Interviewer: One arginine stands out on this target, a long, positively charged side chain on a strand in the middle of the site. The target is a WYL domain-containing protein from Planctomycetota, and the binder is an antibody Fv. What are we starting from?
Target sequence: MTTLTLDPVNSTTPAMVTSPRRRKAPTPQQMLRIAMLDSDQWAVELDYADSKGKRTRRTVSPIRFSTPDRFLGLCLCREQPRQFYLDRCSNIRIVRSDDIIMPVAMVQLDD
Starting VH and VL: VH: EVQLVESGGGVVQPGGSLRLSCVASGFTFSSFEMNWVRQAPGKGLEWVAFVSVDGSYTYYAESVRGRFTISRDDSKNTVFLQMDSLRPEDTAIYYCAKDGPYYSDEIPELPFEHWGQGTLVTVSS VL: QSALTQPASVSGSPGQSITISCTGTTSIVAKHIPVSWYQQHPGKAPKAIIFDNSKRPSGISNRFSGSKFGNTASLTISGLQAEDEADYYCAAWISATKFLFGGGTKVTVL

This is the structural model for those sequences.
């Protein structure tokens, strides 16, 4: 049985080579935390609804949580830090920082 | 006018403890992240600790992790730094610092927008 | 030997312009982390003078300007004056637990 922990205070148990691996998809908060703790290796892609309801796809390097509902992130599309409300984010996925090609377009969704 | 007033510094033996306080005024304290930053005599600035607006997230420099605890009491407009197991290398002026406001994705953050004047902690036998 | 490298000192004469460099790590994400700058006179608390690479807080003279190209940020002080003699620090977030300041640059006005 293999358990992967993202909390640096948790010890890592040696993986069992033959155990069936059923990994639950990480939650949005877990994905953001991964990228926050190791921004040299990880960033996130996400869809974000602005205050007018317009949706864009963005690449973000999360910096830290401000509250459980809100985080500070470097929006690589704008090359500026921004506050992101978690309930306005969707389709969050982790991406490798080395795979990011600057400049990153902010893709408008819903034409 | 934003004011941050630190207190609680002093002289303590190695292995001792101190609790620093920083009383804030001139802004809505509960809306802003707070930090401690220190400066050893003749040395540069070192970030020490951070507390989020609602206190639910704290972050520490590796040099103090496990020994220092940041907390906030919004009813008193005060941020605290509990320092335990103090070492001579913790000798420094400790500054309280307020981050700037966060807005939507239109307005970027300003780290350490306002600073107090600091309180001196000396750890020696 | 911080991850943000600054020259130890820079000097200039009154009226000249000087530039202080701040060089960070080379990772693609770190190259886009915004830099802030702080001024500290002897015996005083630091004061923010530049954020988001190039923006000035209210009350900061337009003689102070900032820029960033690649992994190097720069602070330029034009029209150098005696009161600009101070220590200057760049700073950036590297991760949630790595808020780094540069080693500091002492500016001397000749």
């Amino acid at each position: 049985m293999t358990t992967l922990t993202l909390d640096p205070v948790n010890s890592t148990t040696p993986a069992m080579v033959t155990s069936p691996r059923r990994r639950k998809a990480p939650t949005p908060q877990q994905m953001l935390r991964i990228a926050m703790l190791d921004s040299d290796q990880w960033a996130v892609e996400l869809d974000y609804a602005d205050s007018k309801g317009k949706r864009t796809r963005r690449t973000v390097s999360p910096i830290r949580f401000s509250t459980p509902d809100r985080f500070l992130g470097l929006c690589l599309c704008r090359e500026q830090p921004r506050q992101f409300y978690l309930d306005r984010c969707s389709n969050i996925r982790i991406v490798r920082s080395d795979d990011i090609i600057m400049p990153v377009a902010m893709v408008q969704l819903d034409d | 006018e934003v004011q941050l007033v630190e207190s609680g510094g002093g002289v303590v033996q190695p292995g001792g403890s101190l609790r620093l306080s920083c009383v804030a005024s001139g802004f809505t304290f509960s809306s802003f992240e707070m930090n401690w930053v220190r400066q050893a005599p003749g040395k540069g600035l070192e970030w020490v600790a951070f507390v989020s607006v609602d206190g639910s997230y704290t972050y520490y420099a590796e040099s103090v992790r496990g020994r220092f605890t940041i907390s906030r009491d919004d009813s008193k407009n005060t941020v605290f730094l509990q320092m335990d197991s103090l070492r001579p290398e913790d000798t420094a002026i400790y500054y309280c610092a307020k981050d700037g406001p966060y807005y939507s994705d239109e307005i970027p953050e300003l780290p350490f927008e306002h600073w107090g004047q600091g309180t001196l902690v000396t750890v020696s036998s | 030997q911080s991850a943000l490298t600054q020259p130890a000192s820079v000097s200039g004469s009154p009226g000249q312009s000087i530039t202080i460099s701040c060089t960070g790590t080379t990772s693609i994400v770190a190259k886009h982390i915004p830099v802030s700058w702080y001024q500290q006179h002897p015996g005083k608390a630091p004061k923010a003078i530049i954020f988001d690479n190039s923006k000035r807080p209210s009350g900061i003279s337009n003689r102070f300007s900032g820029s960033k190209f690649g992994n190097t940020a720069s602070l330029t002080i034009s029209g150098l004056q005696a009161e600009d003699e101070a220590d200057y620090y760049c700073a950036a977030w590297i991760s949630a637990t790595k808020f780094l300041f540069g080693g500091g640059t002492k500016v001397t006005v000749l």

Designer: That arginine is R64 of the target, counting residues in order along each chain as shown. In the starting model, three VH acids, E33, D99 and E109, form salt bridges with it. VH Y57 lies against target F65, T67 and P68, while the VL lines the neighboring surface around target S39, L74 and M102. All of this is computed: the structures and the binding outcomes are model predictions, not laboratory results.

Interviewer: Start with VH Y57, in CDR-H2. How does Y57→W change affinity for the target?

Designer: It probably lowers it. Y57 rests on target F65, T67 and P68. The model finds no trustworthy position for W57, so the new contacts can't be read. My inference is that the bulkier tryptophan fits poorly in a spot tyrosine already fills. The working design keeps Y57.

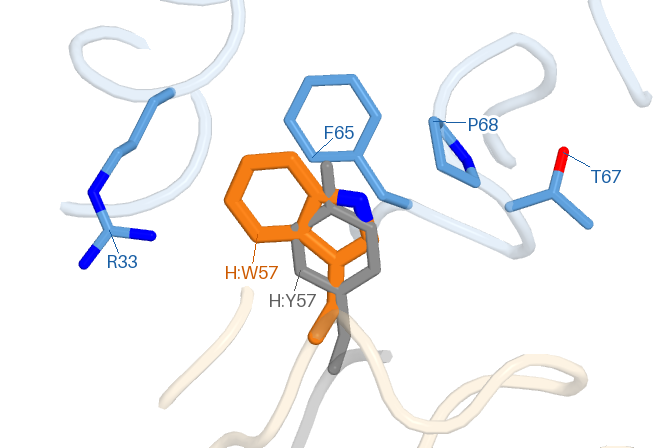
VH Y57→W, with the old side chain in gray, the new one in orange and target residues R33, F65, T67 and P68 in blue. These views use one predicted model apiece and draw its polar contacts as dashes; the text counts only contacts that most of the models share.

Interviewer: Over to the light chain, CDR-L1. Before I put VL V29→I on the order sheet, tell me: does it hurt binding to the target?

Designer: Yes, the predicted binding suffers badly. V29 sits close to target S39, S61, L74, S97 and I100, making only slight contact with each. I29 has no reliable modelled position. Isoleucine is just one carbon larger and equally greasy, so crowding is a possible cause, but the contacts can't confirm it. V29 stays.

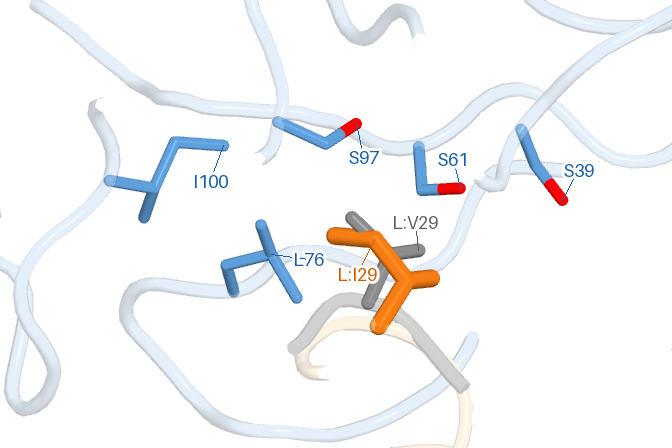
VL V29→I beside target residues S39, S61, L76, S97 and I100.

Interviewer: Back to VH position 57 with a smaller side chain. After Y57→L, how well does this binder bind?

Designer: Probably much less well than before. Tyrosine's contacts with target F65, T67 and P68 are again the ones at stake, and L57 has no dependable pose either. Leucine is greasy but lacks the aromatic ring, which may matter here. Still, tryptophan has a ring and also falls short, so a ring alone isn't enough. Y57 remains in the working design.

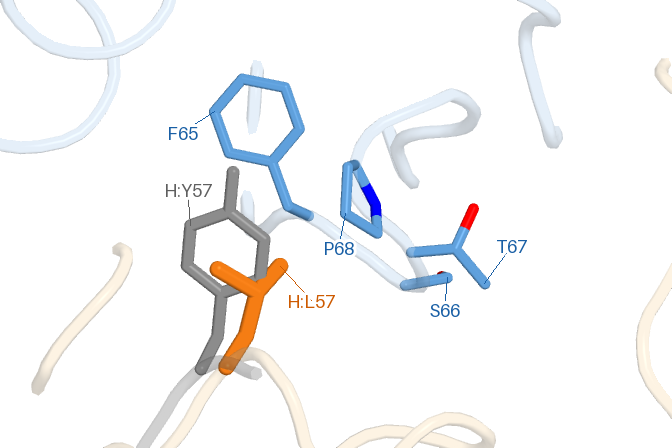
VH Y57→L beside target residues F65, S66, T67 and P68.

Interviewer: Now one of the acids facing R64, in CDR-H3. Which better describes the VH E109→V variant: a stronger binder than the working design, or a weaker one?

Designer: A weaker one, by prediction. E109 makes a salt bridge with target R64 and also lies against target L72. Valine has no charge, so it can't replace that salt bridge, and this is the likeliest reason for the drop. V109 itself isn't confidently placed. E109 is retained.

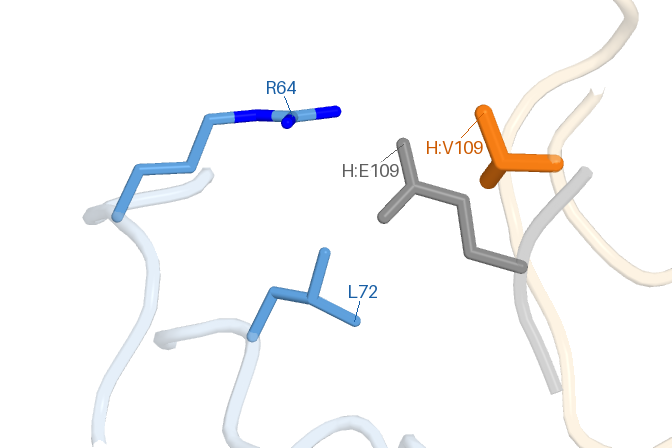
VH E109→V beside target residues R64 and L72.

Interviewer: Two residues along in the same loop, state how the VH P111→Y substitution alters the interaction between the binder and the target.

Designer: The interaction is enhanced, according to the model, and Y111 goes into the working design. Neither P111 nor Y111 makes a steady contact with the target, so any benefit must be indirect. Elsewhere in CDR-H3, P108 now meets target L72 and R82, and L110 meets L72. In exchange, E109 loses its salt bridge with R64, Y102 leaves Q83 and D105 leaves R82. Perhaps replacing proline lets the loop settle differently, but that is an inference.

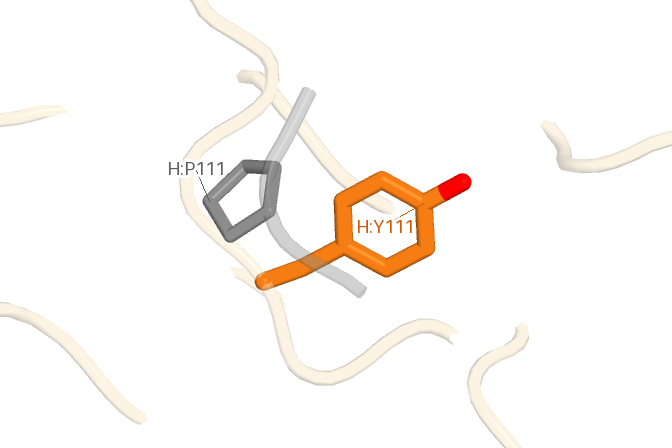
VH P111→Y, with no target residue close enough to be drawn.

Interviewer: With E109 off R64, D99 is one of the acids still on it. How does VH D99→F change affinity for the target?

Designer: It probably lowers it. D99, in CDR-H3, forms a salt bridge with target R64, whereas F99 only grazes that arginine. P108 also loses its contact with target R82. Giving up a negative charge that faces a positive one is the simplest explanation. D99 stays.

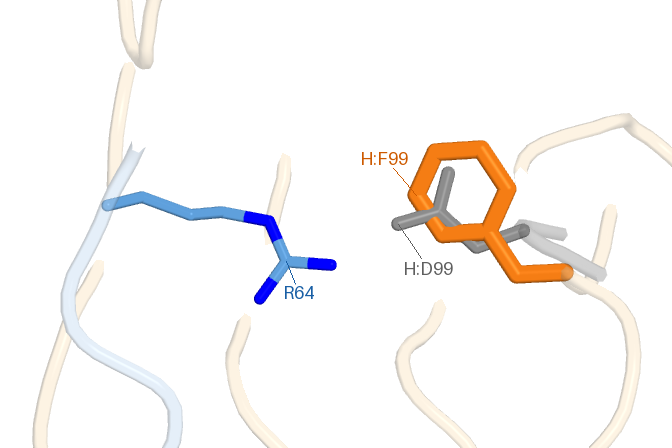
VH D99→F beside target residue R64.

Interviewer: Consider a different acid, in CDR-H2. Before I put VH D54→G on the order sheet, tell me: does it hurt binding to the target?

Designer: No, it's predicted to be essentially neutral. In the working design, D54 has only a faint contact with target P68, and G54 has no steady one. With so little at stake, there is little to lose. The mutation isn't carried forward.

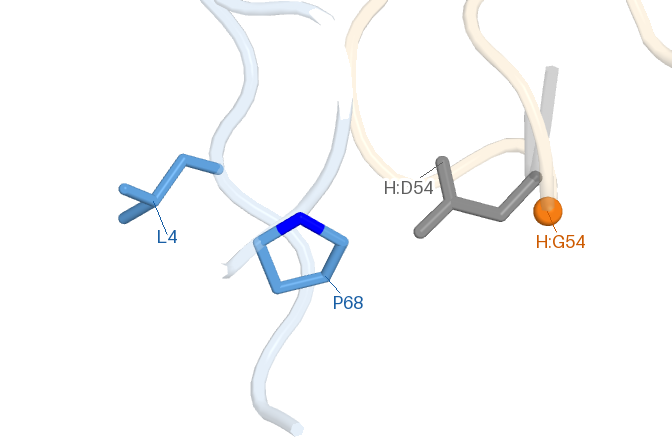
VH D54→G beside target residues L4 and P68.

Interviewer: After VH S104→M, in CDR-H3, how well does this binder bind?

Designer: Probably about as well as before. S104 has no steady target contact, while M104 reaches target Y85. Y102 also regains Q83, but VL A96 loses its contact with target M36. The gains and the loss may roughly cancel out. S104 stays.

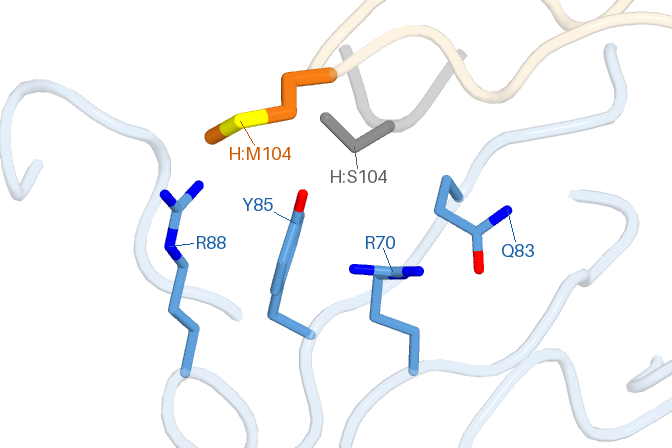
VH S104→M beside target residues R70, Q83, Y85 and R88.

Interviewer: Next, three VH mutations together: Y57→I, E109→Y and F112→L. Which better describes this variant: a stronger binder than the working design, or a weaker one?

Designer: A stronger one, by prediction, and all three are carried forward. I57 still lies against target F65 and T67, though it gives up P68. Positions 109 and 112, both in CDR-H3, have no steady target contact before or after. VL H32 loses a hydrogen bond to target E79. The contacts don't explain the gain, and because the mutations arrive together, none can take the credit.

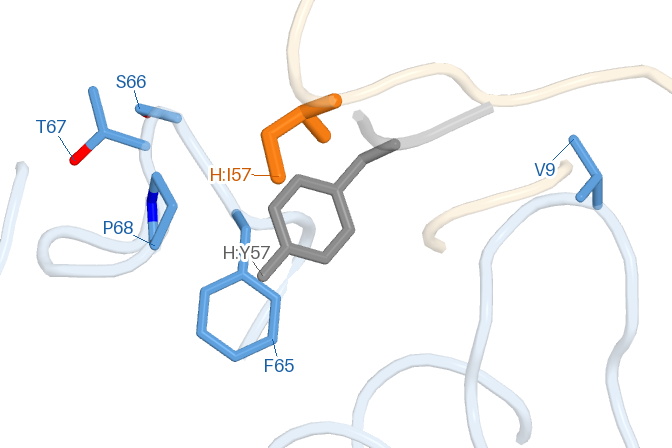
VH Y57→I, one of three mutations in this design, beside target residues V9, F65, S66, T67 and P68.

Interviewer: Tyrosine 59 is also in CDR-H2. State how the VH Y59→F substitution alters the interaction between the binder and the target.

Designer: The interaction is diminished, the model says. Y59 lies against target R64, and its side chain hydrogen-bonds to the backbone of target F65. F59 keeps the R64 contact but loses the hydrogen bond. Phenylalanine is tyrosine without the hydroxyl, so that missing group probably accounts for the drop. Y59 stays.

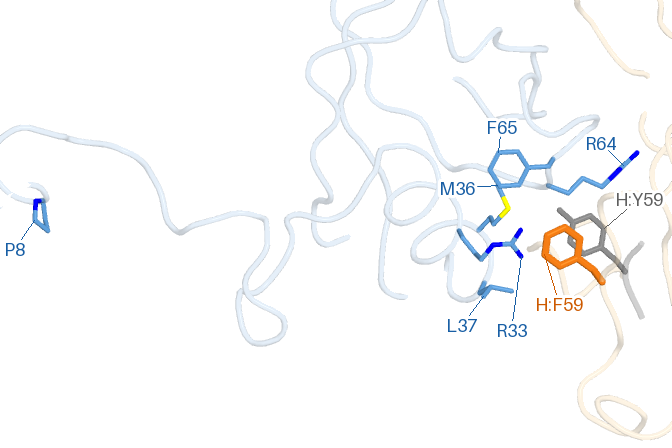
VH Y59→F beside target residues P8, R33, M36, L37, R64 and F65.

Interviewer: Back to VH position 54, this time with alanine. How does D54→A change affinity for the target?

Designer: It probably leaves it unchanged. The faint contact between D54 and target P68 disappears, as it does with glycine, and again the prediction hardly moves. The acid seems to contribute little here. D54 is kept.

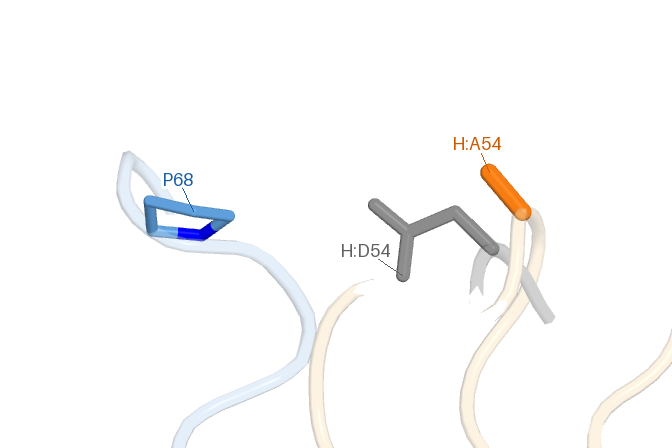
VH D54→A beside target residue P68.

Interviewer: Before I put VH L110→T on the order sheet, tell me: does it hurt binding to the target?

Designer: Yes, the predicted loss is large. L110, in CDR-H3, lies against target L72 and P81. T110 keeps only a trace of contact with L72. E106 also loses its salt bridge with target R82 and its backbone hydrogen bond with Q83, although I57 gains P68. Threonine is smaller and more polar, so it probably suits this greasy patch poorly. L110 stays.

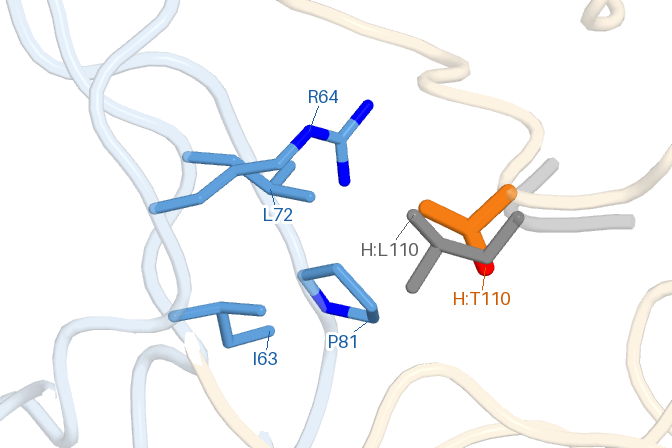
VH L110→T beside target residues I63, R64, L72 and P81.

Interviewer: After VH F50→I, in CDR-H2, how well does this binder bind?

Designer: Probably better than before, and I50 joins the working design. The gain doesn't come from direct contact: F50 lies against target R64, while I50 hardly meets it. Elsewhere, I57 reaches P68, and D105 forms a backbone hydrogen bond to target Q83 and another hydrogen bond to Y85. The smaller side chain may let its surroundings adjust, though that's only an inference.

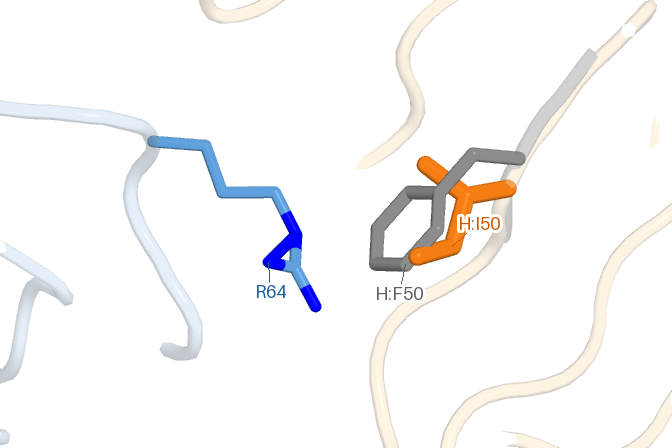
VH F50→I beside target residue R64.

Interviewer: Which better describes the VH S56→D variant, also in CDR-H2: a stronger binder than the working design, or a weaker one?

Designer: Neither; it's predicted to bind equivalently. S56 only brushes target P68, and D56 has no steady contact. Little is lost, and the added charge finds no partner. S56 stays.

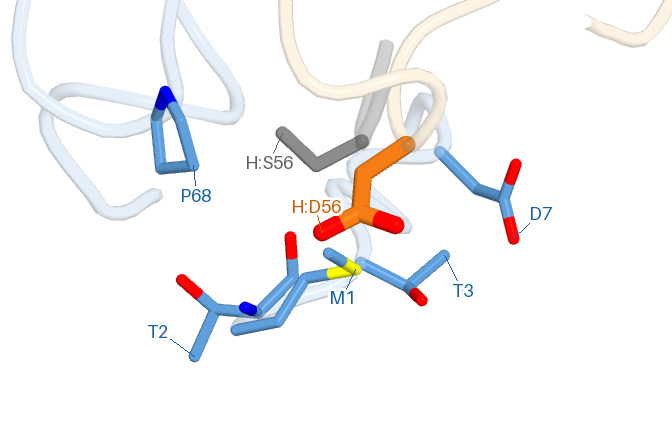
VH S56→D beside target residues M1, T2, T3, D7 and P68.

Interviewer: So where does the working design end up?

Designer: It carries five VH mutations, F50→I, Y57→I, E109→Y, P111→Y and F112→L, and an unchanged VL. It's predicted to bind far better than the starting design.
Final VH and VL: VH: EVQLVESGGGVVQPGGSLRLSCVASGFTFSSFEMNWVRQAPGKGLEWVAIVSVDGSITYYAESVRGRFTISRDDSKNTVFLQMDSLRPEDTAIYYCAKDGPYYSDEIPYLYLEHWGQGTLVTVSS VL: QSALTQPASVSGSPGQSITISCTGTTSIVAKHIPVSWYQQHPGKAPKAIIFDNSKRPSGISNRFSGSKFGNTASLTISGLQAEDEADYYCAAWISATKFLFGGGTKVTVL

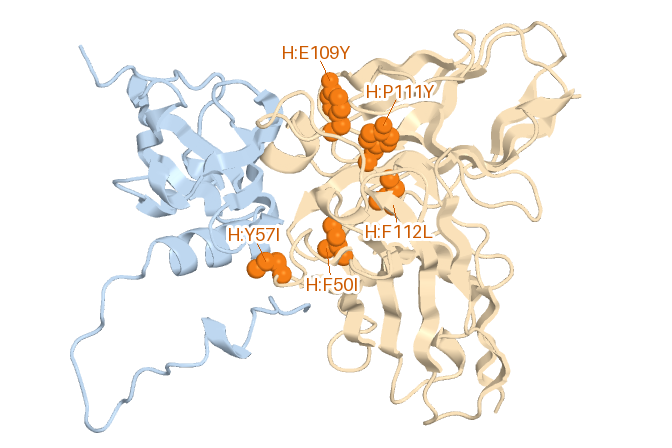
The whole final complex, with the target in pale blue, the binder in pale orange and the side chains that differ from the start as orange spheres.

Interviewer: What does this target want from a binder?

Designer: The predictions favor negative charge facing target R64. VH E33 and D99 supply it in the final model, and replacing D99 with phenylalanine costs binding. Position 109 is less clear: valine hurts the starting design, yet tyrosine sits in a better one, after the salt bridge there has already gone.

VH 59 wants tyrosine, hydroxyl included. VH 110 wants a greasy side chain against target L72 and P81, so avoid threonine. VH 50 favors isoleucine over phenylalanine, and VH 111 favors tyrosine over proline, both apparently through indirect effects.

At VH 57, tryptophan and leucine both weaken the starting design. Isoleucine works in the final one, but it arrived with two other mutations, so its own share is unknown. In the VL, keep V29, since even slightly larger isoleucine is predicted to be costly.

VH 54, 56 and 104 tolerate the changes tried, so they look like poor places to seek affinity. And judge a mutation by the whole interface: some predicted gains here come with no new contact at the mutated residue.